Designing a nanobody against transcription factor IIS-like protein

The target, transcription factor IIS-like protein (possibly one domain of it): MAAFWLGTIKNMIDVKVICDACDKEIITESIVIQEERFADGLINAFFVCSSCGKKHHLLYHDDKTKELQAKIQACDDIHQKAKKKALVRKLKARLDQINNRV

The starting nanobody, numbered sequentially like the target: QVQLVESGGGLVQAGDSLRLACAASGITSIIQTIGWFRQAPGKEREYIARINRDGSSTYYADSVKGRYTISRDNAKNTAYLQMNSLKPEDTANYYCAASDSKFAFYDEYAYDYWGQGTQVTVSS

Backbone model:
């Protein structure tokens, strides 16, 4: 399953997070990444402040980005470097597109 | 384009500290992510740290967590890697890298701009 992908997303979170609704520090190790799927196929990755319940958005992704990450994880770093590079470039580009980069 | 130049490497004793700098020039406004990598002789390149554009998000590999601190000074277009409690296994050529995407994560292939490297040697 996608435990590695959720771990990758969690690594985007700062070591120290302050909830902007209740001002309490959220310990990064205790954060559980949740997902909600929208009708257009987008997936919101987020976590919830355990103190006040505020939802904290991290990024949008989709099933294609999950597939790309799984393929990247499966690459042999010695014998499949070119394939891995192409997949990583695709993942980066699609995430940029989905999240409306400025 | 973006050019990156590392500095601050050298020969030190185990237990010492060093601060590496990564000076960016060119069209630096496009940089969203700066990462540090290292490569020991005969080893694969290792991703060790990352910082986002405003400094609000950092990441460290387990091998360096608690000993290394990444920071940046936007007025100087420079990122820093403070390395404390150095060990002989930290000996490597250290590279800074930059990406125009905040989704560069920890994969070297997501970084578009690379410095030439600075050597850090830690003797016992």
């Amino acid at each position: 399953m996608a435990a590695f992908w959720l771990g990758t997303i969690k690594n985007m979170i700062d070591v120290k997070v302050i909830c902007d609704a209740c001002d309490k520090e959220i310990i990064t190790e205790s954060i559980v990444i949740q997902e909600e799927r929208f009708a257009d196929g987008l997936i919101n990755a987020f976590f919830v402040c355990s103190s006040c319940g505020k939802k904290h958005h991290l990024l949008y992704h989709d099933d294609k980005t999950k597939e790309l990450q799984a393929k990247i994880q499966a690459c042999d770093d010695i014998h499949q470097k070119a394939k891995k590079k192409a997949l990583v470039r695709k993942l980066k580009a699609r995430l940029d597109q989905i999240n409306n980069r400025v | 384009q973006v050019q990156l130049v590392e500095s601050g490497g050298g020969l030190v004793q185990a237990g010492d500290s060093l601060r590496l700098a990564c000076a960016a020039s060119g069209i630096t406004s496009i940089i969203q992510t700066i990462g540090w990598f290292r490569q020991a002789p005969g080893k694969e390149r290792e991703y060790i740290a990352r910082i986002n554009r405003d400094g609000s998000s950092t990441y460290y590999a387990d091998s360096v967590k608690g000993r290394y601190t990444i920071s940046r000074d936007n007025a100087k277009n420079t990122a820093y890697l403070q390395m404390n409690s150095l060990k002989p296994e930290d000996t490597a050529n250290y590279y800074c890298a930059a990406s125009d995407s905040k989704f560069a994560f920890y994969d070297e292939y997501a970084y578009d701009y690379w410095g030439q490297g600075t050597q850090v040697t830690v003797s016992s």

All structures and binding outcomes here were computed predictions, and none came from an experiment.

1. S56R/F103Y/Y106L was predicted to strengthen binding over the starting design and became the current lead. In CDR2, S56 had only grazed target D14, whereas R56 lay against it and made a backbone hydrogen bond with target V15. In CDR3, Y103 kept the phenylalanine's contacts, while position 106 traded target F4 for W5, L91 and K92, a largely nonpolar setting suited to leucine. No single swap could be credited.

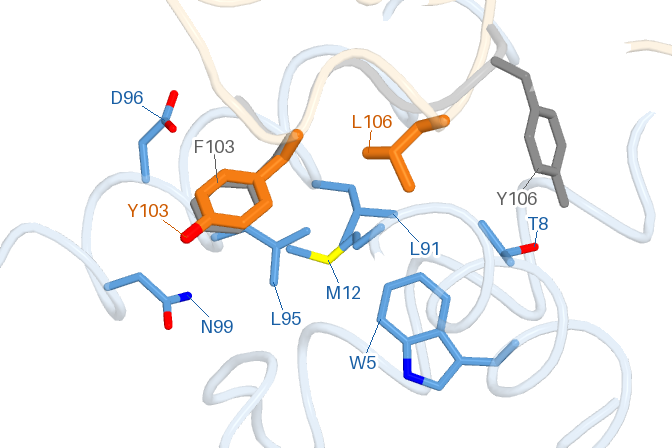
F103Y and Y106L near target W5, M12, L91 and L95, with old side chains gray, new ones orange and target residues blue. The close-ups each come from a single predicted structure, whose polar contacts are dashed; the description keeps to bonds found in a majority of the models.

2. With Y59I in CDR2, predicted binding improved, and the swap was kept. The tyrosine had hardly reached target N11, but isoleucine settled against the hydrophobic target residues F4 and V15. The pose shifted, taking binder R56 from target D14 and V15 to I18 and C19. The gain may have reflected both the nonpolar fit and this new alignment along the target's strand.

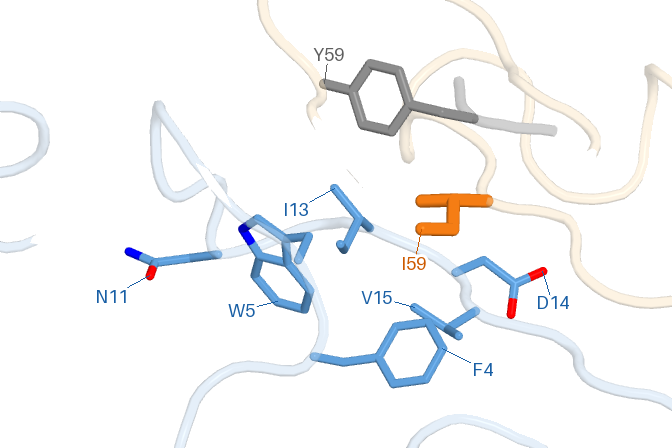
Y59I with target F4, N11 and V15.

3. R56Y brought a large predicted loss and was discarded. Arginine had hydrogen bonded to the backbone of target I18 and C19 and formed a salt bridge with D23, while tyrosine merely brushed D14. The pose moved, and binder T58 and I59 lost contacts too, suggesting that R56 helped anchor CDR2.

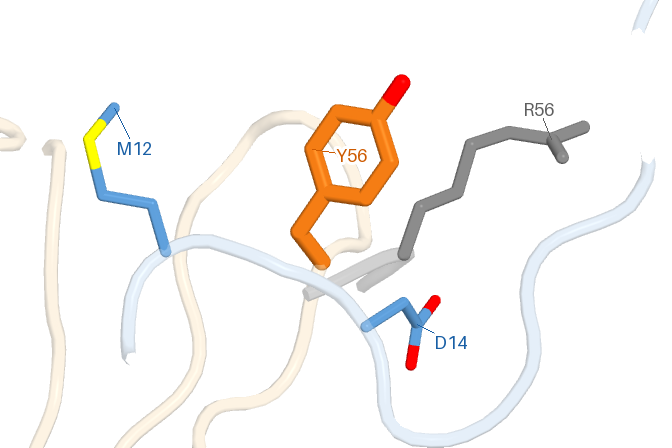
R56Y near target M12 and D14, with the old binder laid onto the new pose.

4. Y103L/F105Q/L106F was predicted to weaken binding greatly, so the current lead stood. Binder Y103 and F105 had covered a leucine-rich target patch including L6 and L95, and L106 had touched target W5, K10 and I13. Polar glutamine may have suited that patch poorly, but the mutant could not be placed reliably and the swaps could not be separated.

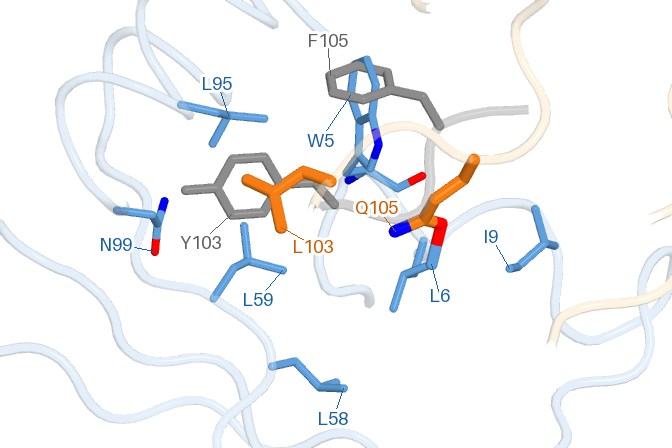
Y103L and F105Q with target L6, L58, L59 and L95.

5. T58M in CDR2 gave a predicted gain and was carried forward. The backbone hydrogen bond with target K16 survived, and methionine added side-chain contact with the same residue. Its long, flexible chain probably suited the aliphatic stem of lysine better than the short threonine had.

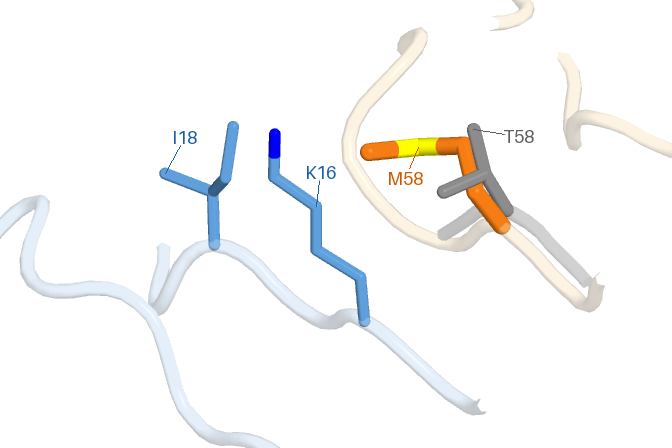
T58M with target K16 and I18.

6. Predicted binding was sharply reduced by D112Q in CDR3, which was dropped. Aspartate had formed salt bridges with R89 and K92 on a target helix, whereas neutral glutamine held no lasting contact. The pose shifted, and binder A104 lost target W5 and L6. The negative charge appeared to help hold the loop in place.

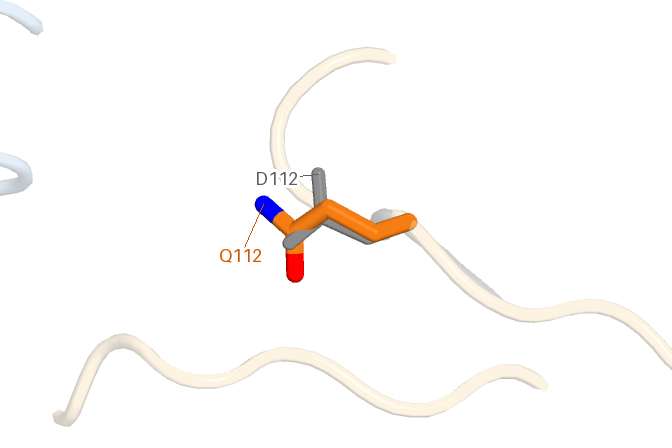
D112Q, with the old binder laid onto the new pose and no target residue close enough to draw.

7. Y109D in CDR3 was predicted to weaken binding severely and was not kept. Tyrosine had rested against target K84, K85 and V88, with a backbone hydrogen bond to R89. Aspartate retained only K85 and V88 and formed no salt bridge despite the nearby lysines. This site seemed to reward a broad ring more than a complementary charge.

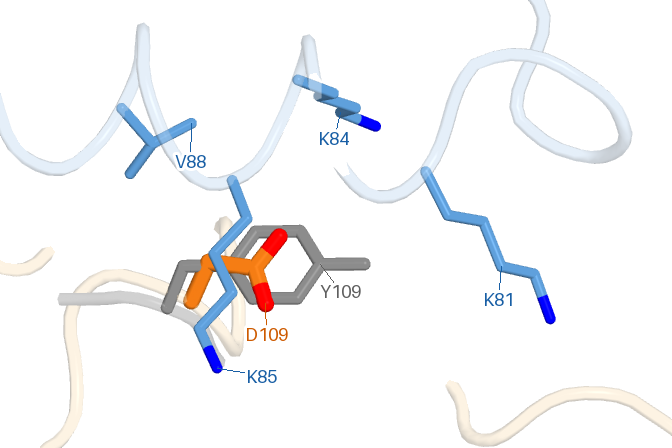
Y109D with target K81, K84, K85 and V88.

8. D100E/S101M/F105I in CDR3 improved predicted binding and became the current lead. E100 gave up the aspartate's salt bridge with target K92, while M101 touched that lysine as serine had. I105 kept target L6, L91 and K92 but released V88 and L95. Binder Y103 gained hydrogen bonds to target D96 and the K92 backbone, which may have offset the losses, though no swap was isolated.

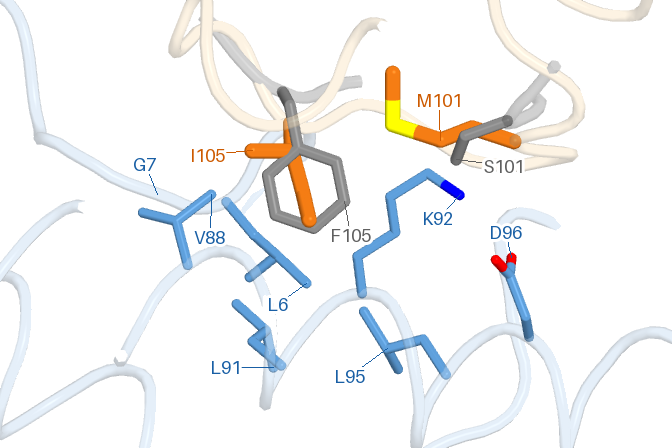
F105I and S101M with target L6, L91, K92 and L95.

9. M58Q/Y109D/D112R produced a large predicted loss and was rejected. No dependable pose emerged. The mutant replaced the methionine beside target K16, repeated the unfavorable Y109D and put a positive charge where D112 had paired with target R89 and K92, so repulsion plausibly contributed.

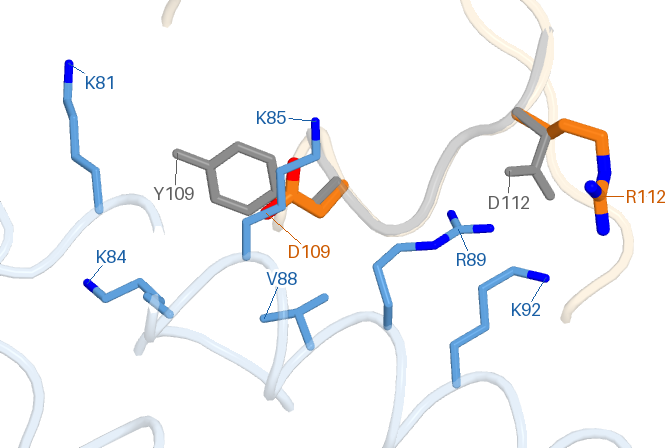
Y109D and D112R near target K85, V88, R89 and K92, with the mutant laid onto the earlier pose.

10. For R56S/Y103L/Y109D, predicted binding fell steeply, leaving the current lead in place. The mutant's position on the target was uncertain. Serine lacked arginine's charge for target D23, and leucine lacked the hydroxyl that could bond to target D96. Y109D alone might also have accounted for the result.

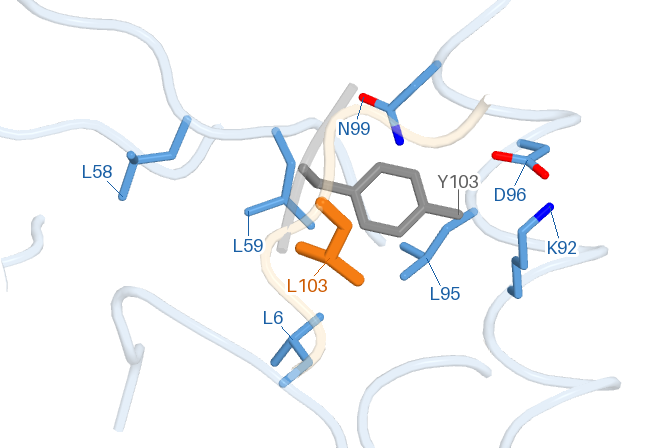
Y103L near target L59, K92, L95 and D96, with the mutant laid onto the earlier pose.

11. R56Y, now in a different background, was predicted to weaken binding and was set aside. Tyrosine preserved the backbone pairing with target I18 and the contacts with I18 and D20, but lost the D23 salt bridge and the other hydrogen bonds to I18 and C19. The penalty was milder than in mutant 3, yet bulk still did not seem to replace arginine's charge and hydrogen bond donors.

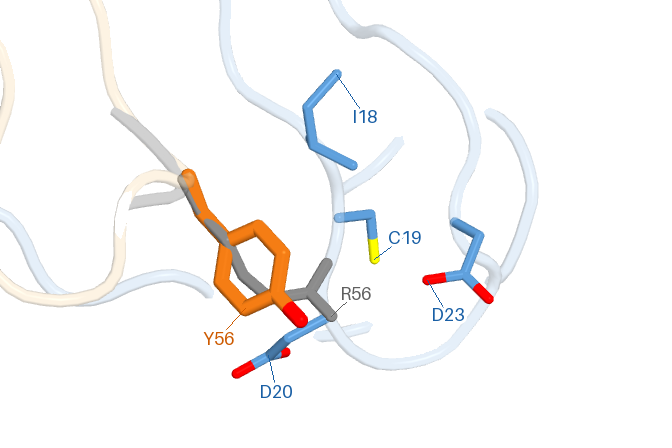
R56Y with target I18, C19, D20 and D23.

12. A104T/D107E/D112M led to a large predicted loss and was abandoned. In CDR3, A104 had paired with the backbone of target L6, and D107 had hydrogen bonded to target T8. Larger residues may have crowded this loop, and methionine could not maintain the salt bridges of D112. Without a credible pose, the cause stayed unresolved.

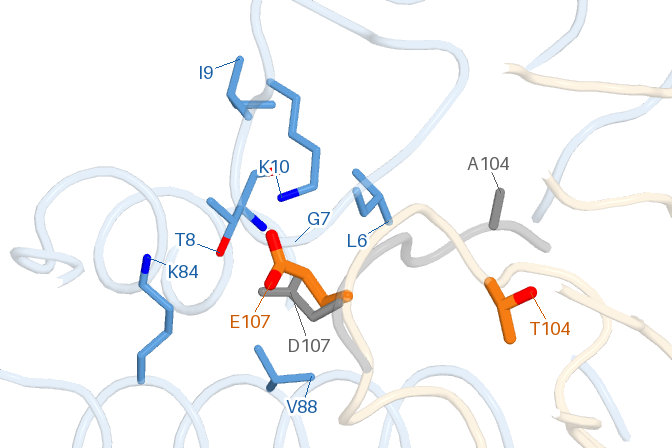
D107E and A104T near target L6, G7, T8 and V88, with the mutant laid onto the earlier pose.

13. R56S/Y103R/D112G was predicted to weaken binding drastically, and the current lead remained. No arrangement was modelled with confidence. The swaps removed the charged partners of target D23, R89 and K92 and introduced a charge beside target L59 and L95, any of which could have mattered.

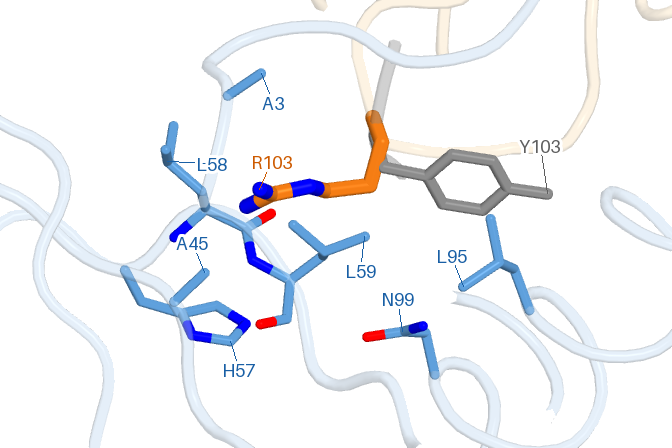
Y103R near target L58, L59, L95 and N99, with the mutant laid onto the earlier pose.

14. K102D in CDR3 greatly reduced predicted binding and was not adopted. Lysine had made only glancing contact with target L58, N99 and N100, and aspartate made none that persisted, which hardly explained so large an effect. The charge reversal may have disturbed the loop, since binder Y103 changed hydrogen bond partners and A104 lost its bond to target L6.

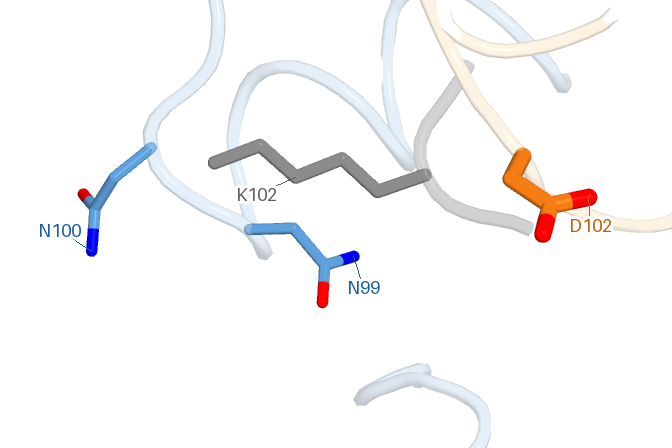
K102D with target N99 and N100.

15. R56S/M58T/Y103F, which restored three starting residues, gave a large predicted loss and was discarded. The mutant had no trustworthy pose. It removed the arginine that reached target D23, the methionine against target K16 and the hydroxyl near target D96, so their separate shares were unknown.

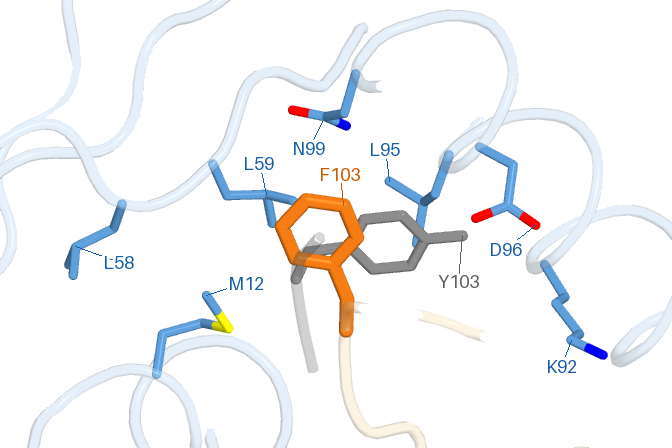
Y103F with target L59, K92, L95 and D96.

16. Predicted binding was far lower with K102L/L106V/Y109D, so the current lead was retained. The complex could not be modelled reliably. Valine may have been too short to reach target W5 and I13 as L106 had, but the mutant also lost binder K102 and carried Y109D, already costly alone.

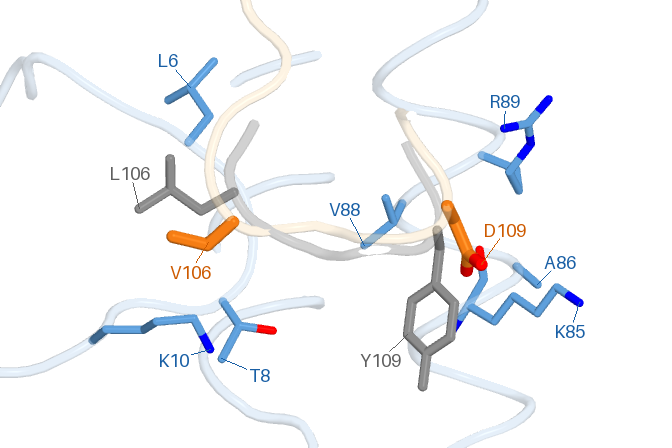
L106V and Y109D near target L6, K10, K85 and V88, with the mutant laid onto the earlier pose.

17. R56V/A104Q/L106M was predicted to weaken binding heavily and was dropped. Valine could not bridge to target D23, and the other swaps altered both residues paired with the backbone of target L6. With the pose unresolved, no one explanation stood out.

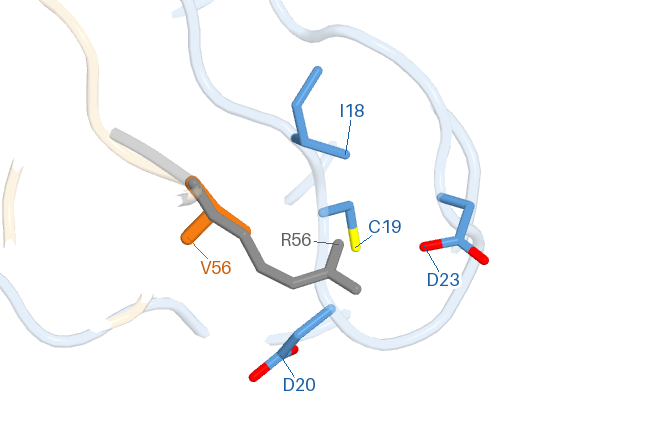
R56V near target I18, C19, D20 and D23, with the mutant laid onto the earlier pose.

18. R56L/I105L/Y109I resulted in a large predicted loss and was not kept. Again the placement was uncertain. I105L was a conservative swap beside target L6 and L91, so losing the arginine at target D23 or the ring against target K85 and V88 seemed likelier causes, though unproven.

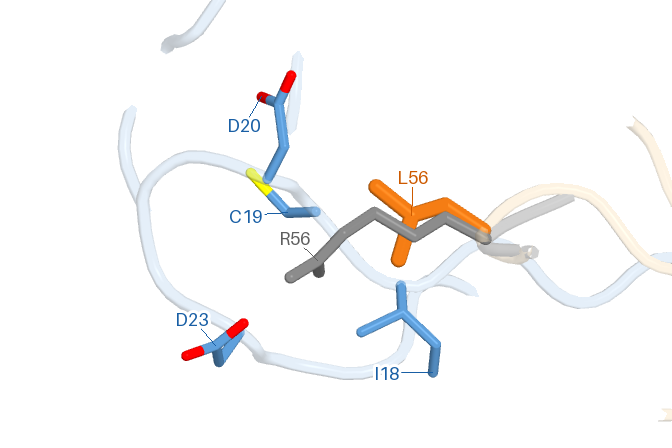
R56L near target I18, C19, D20 and D23, with the mutant laid onto the earlier pose.

Mutant 8 was the best design overall, with a confidently modelled interface and much stronger predicted binding than the start. It carried S56R/T58M/Y59I/D100E/S101M/F103Y/F105I/Y106L.

Its sequence: QVQLVESGGGLVQAGDSLRLACAASGITSIIQTIGWFRQAPGKEREYIARINRDGRSMIYADSVKGRYTISRDNAKNTAYLQMNSLKPEDTANYYCAASEMKYAILDEYAYDYWGQGTQVTVSS

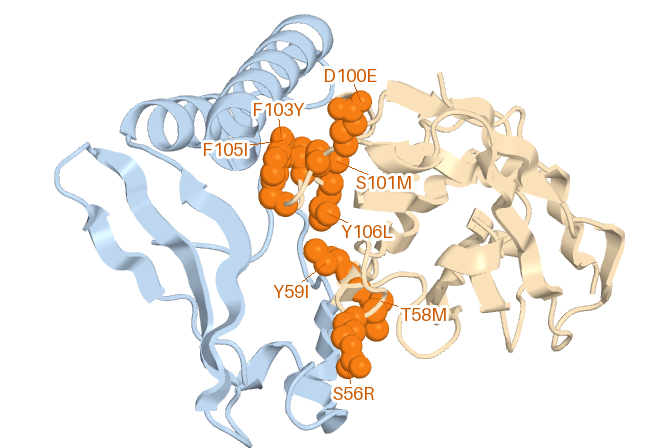
The whole final complex, with the target pale blue, the binder pale orange and side chains differing from the start as orange spheres.

The predictions favored a binder that gripped two regions. Along the target's strand, CDR2 and the adjoining framework made backbone hydrogen bonds, supported by arginine at 56 for target D23, methionine at 58 against target K16 and isoleucine at 59 against target F4 and V15.

Across the target's N-terminal loop and C-terminal helix, CDR3 did best with acidic D112 between target R89 and K92, aromatic Y109 against target K85 and V88, and lysine at 102. The favored loop also had tyrosine at 103 for target L95 and D96, nonpolar residues at 101 and 104 to 106, and aspartate at 107 for target T8, although these positions were only varied in combination.

The clearest things to avoid, by prediction, were replacing R56, removing the charge at 112, and placing aspartate at 102 or 109. Even beside a lysine-rich helix, adding an acid did not guarantee a predicted gain.